Client: The target is an unannotated protein from an Actinomycetes bacterium, possibly just one domain of it: MRRSVRAGLVAVSMSTVVIAGCGGSSGSDSGSTDGATPPDVVAKGDDALKFDQARYAATAGSVEIELVNSGSQPHSLLIEKVSGFKKLSVSGKGDIDRGTATLEPGTYTIYCDVVGHRGAGMEAKLIIS

The starting antibody Fv, numbered sequentially along each chain, is: VH: QVQLVQSGAEVKKPGSSVKVSCKASGYTFTDYFINWVRQAPGQGLEWMGEILPKFGDTYYNEKFKAKATITADKSTSTAYMELSSLRSEDTAVYYCARTLDIKVGALAYWGQGTTVTVSS VL: DIQMTQSPSSLSASVGDRVTITCRASQDISNRLNWYQQKPGKAPKLLIYYADKLESGVPSRFSGSGSGTDFTFTISSLQPEDIATYFCQQFSSITLTFGGGTKVEIK

Predicted starting complex, target first:
Amino acid sequence: MRRSVRAGLVAVSMSTVVIAGCGGSSGSDSGSTDGATPPDVVAKGDDALKFDQARYAATAGSVEIELVNSGSQPHSLLIEKVSGFKKLSVSGKGDIDRGTATLEPGTYTIYCDVVGHRGAGMEAKLIIS
Amino acid sequence: QVQLVQSGAEVKKPGSSVKVSCKASGYTFTDYFINWVRQAPGQGLEWMGEILPKFGDTYYNEKFKAKATITADKSTSTAYMELSSLRSEDTAVYYCARTLDIKVGALAYWGQGTTVTVSS
Amino acid sequence: DIQMTQSPSSLSASVGDRVTITCRASQDISNRLNWYQQKPGKAPKLLIYYADKLESGVPSRFSGSGSGTDFTFTISSLQPEDIATYFCQQFSSITLTFGGGTKVEIK
Repeated sequence: MRRSVRAGLVAVSMSTVVIAGCGGSSGSDSGSTDGATPPDVVAKGDDALKFDQARYAATAGSVEIELVNSGSQPHSLLIEKVSGFKKLSVSGKGDIDRGTATLEPGTYTIYCDVVGHRGAGMEAKLIIS
Repeated sequence: QVQLVQSGAEVKKPGSSVKVSCKASGYTFTDYFINWVRQAPGQGLEWMGEILPKFGDTYYNEKFKAKATITADKSTSTAYMELSSLRSEDTAVYYCARTLDIKVGALAYWGQGTTVTVSS
Repeated sequence: DIQMTQSPSSLSASVGDRVTITCRASQDISNRLNWYQQKPGKAPKLLIYYADKLESGVPSRFSGSGSGTDFTFTISSLQPEDIATYFCQQFSSITLTFGGGTKVEIK
């Protein structure tokens, strides 16, 4: 699945991207770069087997969720009772995975399904209003 | 100013139930969690659970899940906690408290407490 | 559940003394820790949230520090009205848990 993309560490390939120069961006970027939109929820998993917050909030509708691995243990993110959301998975430090859920107003539980992690406390509230 | 005003003290017999109320004012009742915290005589504080009145969603400390039922009435801006099958060890002061913010689990506003005494 | 261990369980100090209370979490809670004061016969009062942020209206002699598992609460100069029991509380998990409390008395 689409796991995290270690991106290879692409060290930023920055490859140079050229630093085009000035700090200003040329106005040639266009709306097809949806990747520039920040996610609505960013959850970070760590080696203490926790999400970085016990409570997250977002506006109802299309909610983009990002899971970031801030430690070396693998983690996942599921939304309880939301079966249409494809679980997010990250395996190495710095890995990121993203997905979108359509959520009606309500309070949801997000959790990690890696064995033992939820029992150690890897779950949080997602308040959608 | 935010206020939480709780119902008065109760003396109950073992096996009965009690419903403690917590009337909120001074803020939008539906937008914040109301928490319930107990304190047995001479003891520390124990979190029992919380409710977000907007959706009626509740979260319980597993220790109290079979003992307590937390509800809210949006039309009266009042949260309730019902304790069932009372035993002497349920004797305590019960507090309601509101969080500082919906995302912050800091209990910034407290009711005055309701003493529940369970004795034969 | 995340256990919170406070120490000491009680202490006595003189007016003007610096008082330090510690709280240890059974696992990393980052900065998700609050401190409360409870005077006899009254409800608890929030003093500090997010480990080091002072709640509005709380005197500046109160402070907190720490991150991870080890946290410290300090009263820089104890006043007579600070006689109370102090509690830490974590909110890193959905289930909130409190420390056992530290009773502070004047000598």

Consultant: Every structure and outcome here comes from prediction, not from measurement.

Client: What does heavy Leu52→Trp/Tyr59→Trp with light Arg32→Ser/Ser92→Tyr do?

Consultant: Heavy Tyr59 rests on target Thr107 and Lys125, and light Arg32 hydrogen-bonds to the target's Asp52 backbone and touches its Gln53. The other two only graze the target. This design ranks worse and is dropped. It has no reliable pose, so crowding by three larger rings is only a guess.

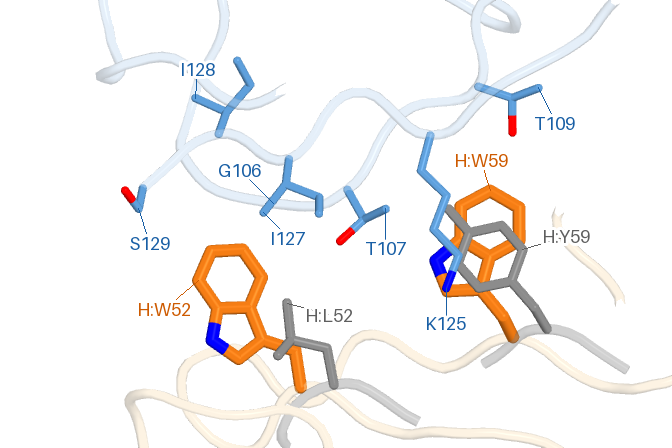
Heavy Tyr59→Trp and Leu52→Trp near target Thr107, Lys125 and Ile127, with old side chains gray, new ones orange and target residues blue. Here and below, any dashes link polar atoms that lie close in one sampled model; a bond that most other predictions lack is treated as absent in the text.

Client: How about heavy Phe55→Thr/Ile102→Glu/Gly105→Tyr with light Arg32→Tyr?

Consultant: In CDR-H2, heavy Phe55 covers target Pro105, Gly106, Ile128 and Ser129. In CDR-H3, Ile102 meets target Ile127 and Gly105 skims target Arg55. Light Arg32 has its backbone bond. Predicted affinity is far lower, so the parent sequence stays. The pose is uncertain, but trading two hydrophobic contact residues for polar ones is a plausible cost.

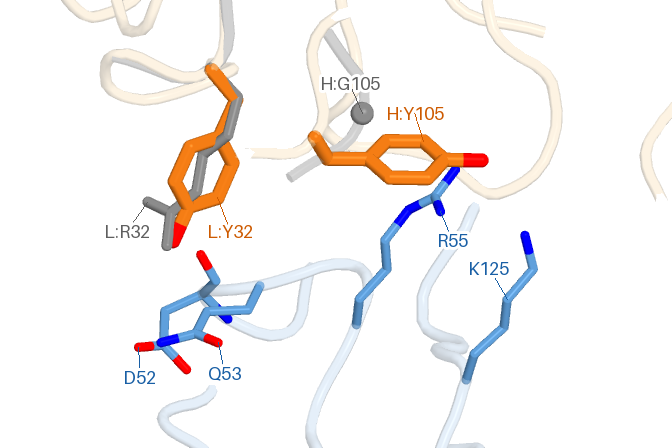
Light Arg32→Tyr and heavy Gly105→Tyr, laid onto the parent's pose, near target Asp52, Gln53 and Arg55.

Client: And heavy Phe33→Ile/Phe55→Tyr/Thr99→Pro with light Arg32→Lys?

Consultant: Heavy Phe33 in CDR-H1 leans on target Ile127, and heavy Thr99 brushes target Arg55. Heavy Phe55 and light Arg32 sit as before. The set is predicted to be tolerated, ranking about level, and is not kept. Heavy Ile33 meets target Arg55, heavy Tyr55 hydrogen-bonds to the target's Ile128 backbone, and light Lys32 preserves the bond to target Asp52. The pose shifts, and gains and losses elsewhere may cancel.

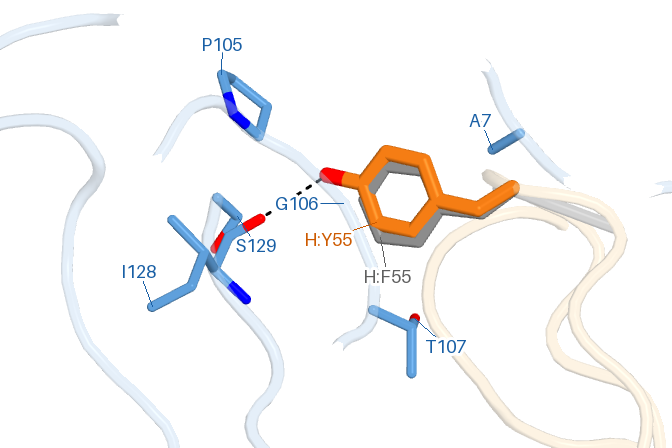
Heavy Phe55→Tyr near target Pro105, Gly106 and Ile128, with the old binder laid onto the new pose.

Client: What about heavy Asp57→Asn/Gly105→Ser with light Ser93→Leu?

Consultant: Heavy Asp57 in CDR-H2 hydrogen-bonds to both the side chain and backbone of target Thr107. Heavy Gly105 and light Ser93 make only glancing contact. The design ranks far worse and is discarded. No dependable pose emerges. Asparagine is a weaker hydrogen-bond acceptor than aspartate, which may matter, though the edits cannot be separated.

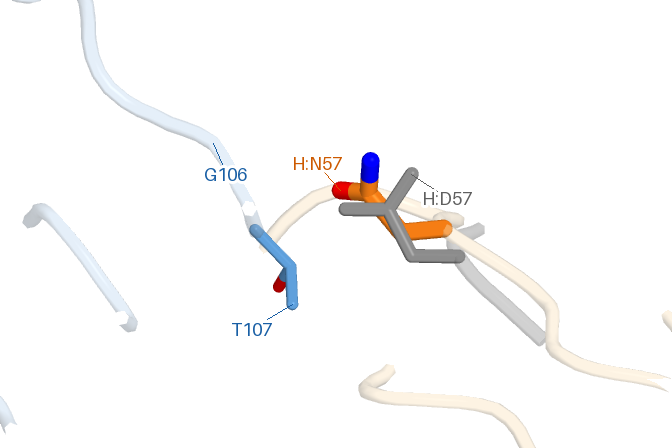
Heavy Asp57→Asn beside target Gly106 and Thr107.

Client: What comes of light Arg32→Glu/Ser93→Arg?

Consultant: Light Arg32 in CDR-L1 engages target Asp52 and Gln53, while light Ser93 in CDR-L3 hardly reaches target Lys50 and Ala54. The pair is computed to be favorable and enters the parent sequence. Light Glu32 gives up the hydrogen bond, but light Arg93 now lies against target Lys50 and Gly121. Its reach probably adds contact, although either edit could contribute.

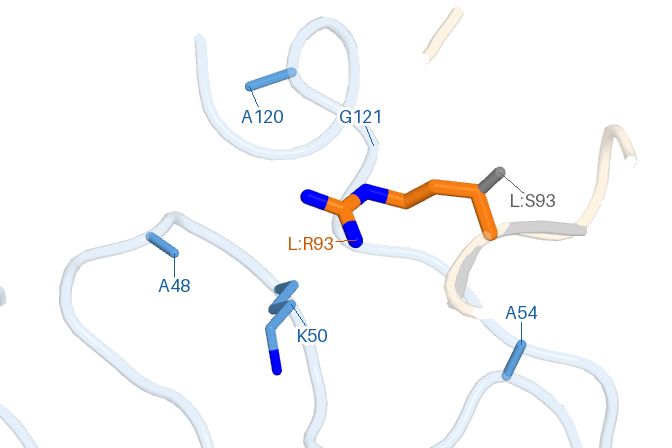
Light Ser93→Arg near target Ala48, Lys50 and Gly121.

Client: And heavy Phe33→Tyr alone?

Consultant: In this parent, heavy Phe33 touches target Lys125 and Ile127. The edit is predicted to be helpful and is carried forward. Tyrosine keeps target Ile127 and meets target Arg55, perhaps because a hydroxyl-bearing ring suits a partly charged surface. Heavy Asp57 gains a salt bridge to target Lys125 and heavy Tyr59 a hydrogen bond to target Glu123, while both lose some contact with target Thr107.

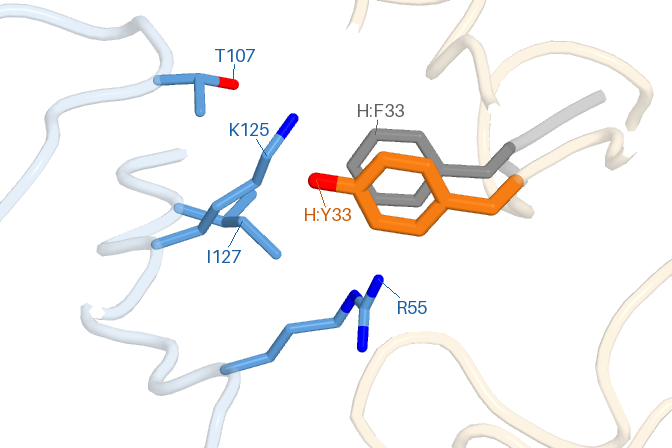
Heavy Phe33→Tyr near target Arg55, Lys125 and Ile127.

Client: What happens with light Arg93→Trp?

Consultant: Besides touching target Lys50 and Gly121, light Arg93 here hydrogen-bonds to the target's Ala48 backbone. Predicted affinity is lower, so arginine stays. Tryptophan covers the same two residues without that bond, and three heavy-chain contacts lapse. Bulk alone seems a poor substitute for a flexible side chain with a polar tip.

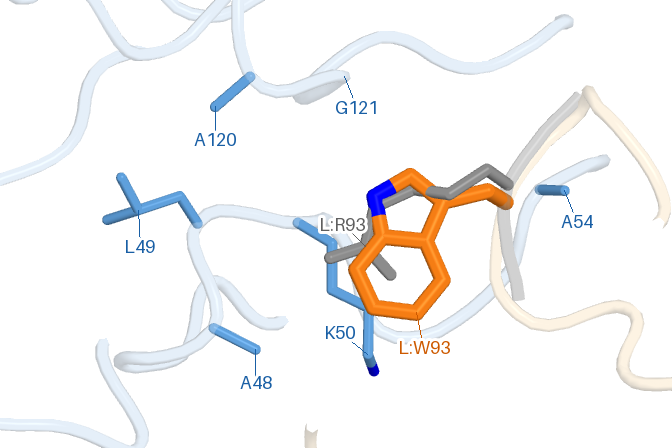
Light Arg93→Trp near target Ala48, Lys50 and Gly121.

Client: How does heavy Asp57→Ser/Thr58→Glu with light Phe91→Pro/Ile94→Tyr fare?

Consultant: Heavy Asp57 links target Thr107 and Lys125, and light Ile94 lies along target Glu123, Ala124 and Lys125. Heavy Thr58 and light Phe91 are peripheral. The combination is predicted to be very damaging and is set aside. Without a trustworthy pose, I can only suspect the removal of the salt bridge, a poorly fitting tyrosine, or proline distorting CDR-L3.

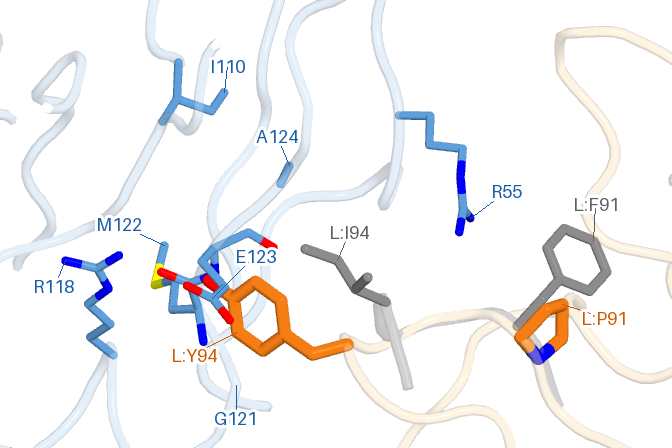
Light Ile94→Tyr and Phe91→Pro, laid onto the parent's pose, near target Arg55, Glu123 and Ala124.

Client: What of heavy Lys54→Tyr/Phe55→Tyr with light Phe91→Gln?

Consultant: Heavy Phe55 sits on target Pro105, Gly106 and Ile128. Heavy Lys54 grazes target Ser129, and light Phe91 grazes target Ala54. This ranks worse, leaving the parent unchanged. Heavy Tyr55 bonds to the target's Ile128 backbone, but the other two gain nothing. Heavy Tyr33 loses target Arg55 and heavy Asp57 its bond to target Thr107, which may explain the drop.

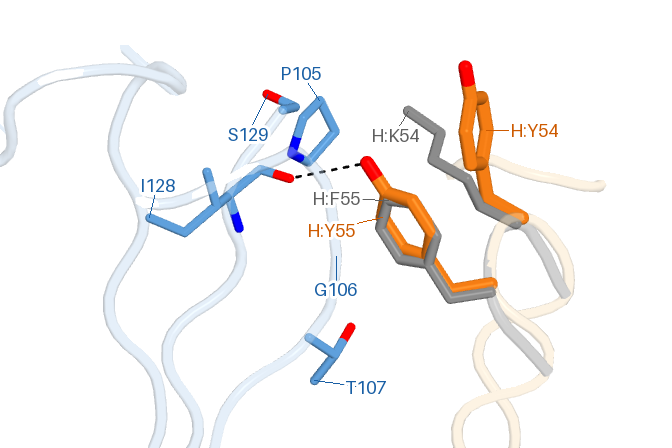
Heavy Phe55→Tyr and Lys54→Tyr near target Pro105, Ile128 and Ser129, with the old binder laid onto the new pose.

Client: And heavy Phe55→Tyr with light Ser30→Asp/Phe91→Met?

Consultant: Heavy Phe55 and light Phe91 start from those same contacts, and light Ser30 in CDR-L1 just reaches target Lys50. The set is predicted to be advantageous, and all three edits are kept. Light Asp30 forms a salt bridge with target Lys50, despite the like-charged target Asp46 nearby, while heavy Glu50 loses its bridge to target Lys125. Heavy Tyr55 makes its backbone bond again, but it also appears in level and worse designs, so the new charge pair is the likelier explanation.

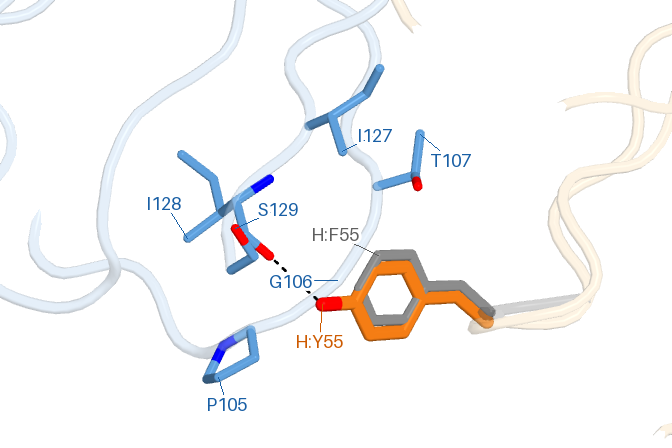
Heavy Phe55→Tyr near target Pro105, Gly106 and Ile128.

Client: What about heavy Leu52→Arg/Tyr59→Ser/Ile102→Tyr with light Arg93→Asn?

Consultant: Heavy Leu52 skims target Thr107 and Ile127, heavy Tyr59 engages target Glu123 and Lys125, and heavy Ile102 rests on target Ile127. Light Arg93 contacts target Ala48, Lys50 and Gly121. Predicted affinity is much lower, and nothing is retained. The pose is unreliable, so no single cause stands out, but three established contact residues change together.

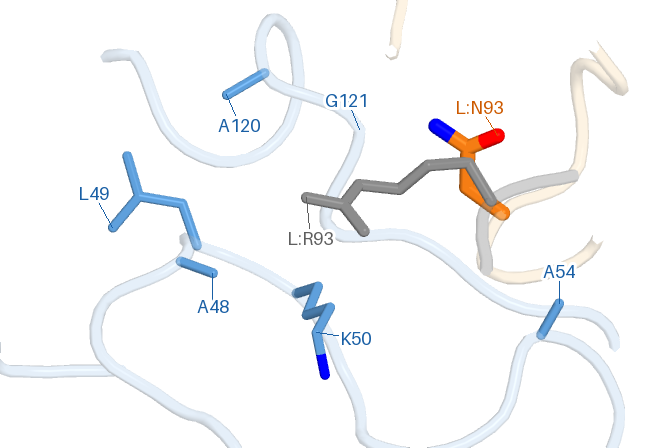
Light Arg93→Asn, laid onto the parent's pose, near target Ala48, Lys50 and Gly121.

Client: How about heavy Tyr55→Phe/Tyr59→Ile/Thr99→Asp/Gly105→Asn?

Consultant: Heavy Tyr55 bonds to the target's Ile128 backbone and heavy Tyr59 to target Glu123. In CDR-H3, Thr99 has no stable contact and Gly105 only skims target Arg55. The design ranks better and becomes the parent sequence. Heavy Asp99 forms a salt bridge with target Arg55, and heavy Asn105 and the heavy Ile102 backbone hydrogen-bond to it. Heavy Phe55 and Ile59 keep packing contacts, and heavy Leu52 settles on target Ile127. Surrounding the arginine with acceptors probably outweighs losing both tyrosine bonds and light Arg93's bond to target Ala48, though no edit is isolated.

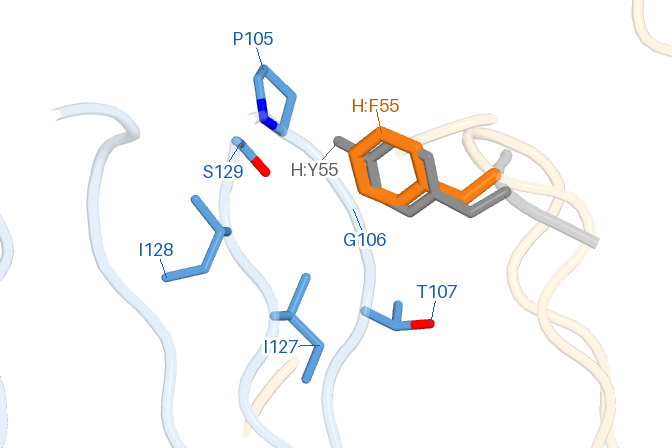
Heavy Tyr55→Phe near target Pro105, Gly106, Thr107 and Ile128.

Client: What does light Asp30→Arg/Arg93→Gly do?

Consultant: Both old residues meet target Lys50, light Asp30 through its salt bridge and light Arg93 by packing that extends to target Gly121. The pair is computed to be strongly unfavorable and is dropped. Light Arg30 finds a salt bridge to target Asp46 and a bond to the target's Phe51 backbone, but light Gly93 touches almost nothing. The new contacts apparently cannot make up for releasing target Lys50.

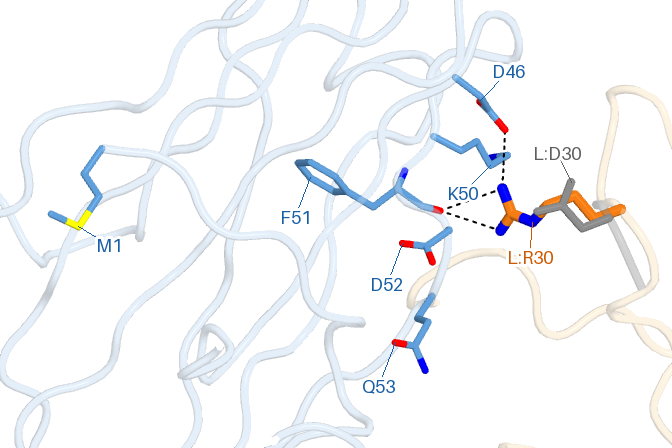
Light Asp30→Arg near target Asp46, Lys50, Phe51 and Asp52.

Client: And heavy Tyr33→Phe with light Arg93→Ser?

Consultant: Heavy Tyr33 leans on target Arg55, and light Arg93 on target Lys50 and Gly121. Restoring these starting residues ranks far worse, so the parent stands. Heavy Phe33 still meets target Arg55 and adds Ile127, but light Ser93 falls short of both partners, and heavy Asp57 loses its salt bridge. Both edits may cost something, since each earlier ranks below the parent's residue or a design containing it.

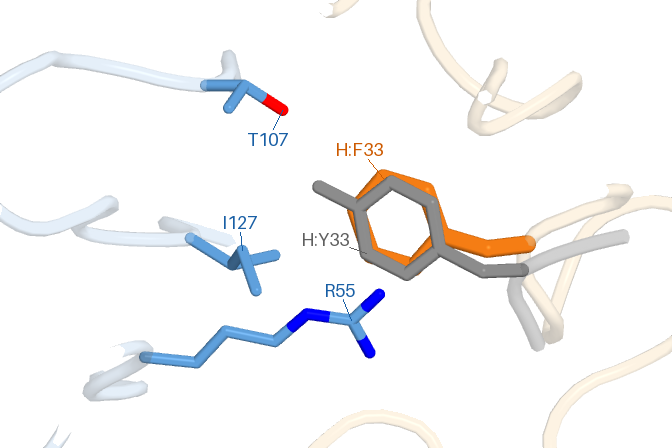
Heavy Tyr33→Phe near target Arg55, Thr107 and Ile127.

Client: What about heavy Asp99→Asn with light Asp28→Asn/Asn31→Leu?

Consultant: Heavy Asp99 pairs with target Arg55, light Asp28 touches target Ala48, and light Asn31 brushes target Arg2. The set is predicted to be harmful and is not adopted. Light Asn28 keeps its contact, while light Leu31 and heavy Asn99 have no lasting ones. The bonds from heavy Ile102 and Asn105 to target Arg55 also vanish, suggesting that the negative charge organizes that cluster.

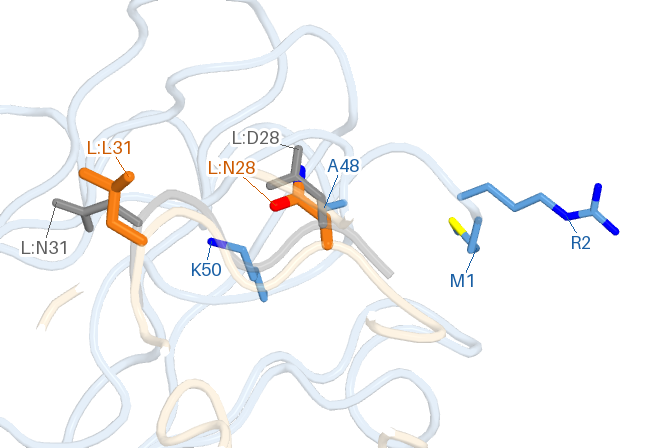
Light Asp28→Asn and Asn31→Leu near target Arg2, Ala48 and Lys50.

Client: Which design is best overall?

Consultant: The one carrying heavy Phe33→Tyr/Tyr59→Ile/Thr99→Asp/Gly105→Asn and light Ser30→Asp/Arg32→Glu/Phe91→Met/Ser93→Arg. It ranks far better than the start and has a confidently predicted interface: VH: QVQLVQSGAEVKKPGSSVKVSCKASGYTFTDYYINWVRQAPGQGLEWMGEILPKFGDTIYNEKFKAKATITADKSTSTAYMELSSLRSEDTAVYYCARDLDIKVNALAYWGQGTTVTVSS VL: DIQMTQSPSSLSASVGDRVTITCRASQDIDNELNWYQQKPGKAPKLLIYYADKLESGVPSRFSGSGSGTDFTFTISSLQPEDIATYFCQQMSRITLTFGGGTKVEIK

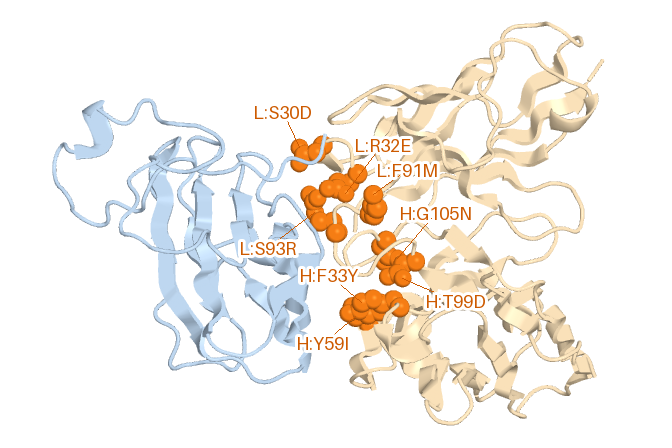
The final complex, with the target pale blue, the binder pale orange and side chains that differ from the start as orange spheres.

Client: So what does this target want from a binder?

Consultant: The predictions favor surrounding target Arg55 with acids at heavy 50 and 99, an amide at heavy 105 and tyrosine at heavy 33. They favor hydrophobic cover along the target's strands: heavy Leu52 and Ile102 on Ile127, an aromatic ring at heavy 55 over Pro105 and Ile128, and heavy Ile59 and light Ile94 against Lys125. Aspartate at heavy 57 links target Thr107 and Lys125, while light Asp30 and the long side chain of light Arg93 hold target Lys50.

They argue against neutralizing heavy Asp57 or Asp99, shortening light Arg93 or swapping it for tryptophan, and replacing several contact residues at once. Most of these preferences rest on combined edits. Only tyrosine over phenylalanine at heavy 33 and arginine over tryptophan at light 93 are compared alone.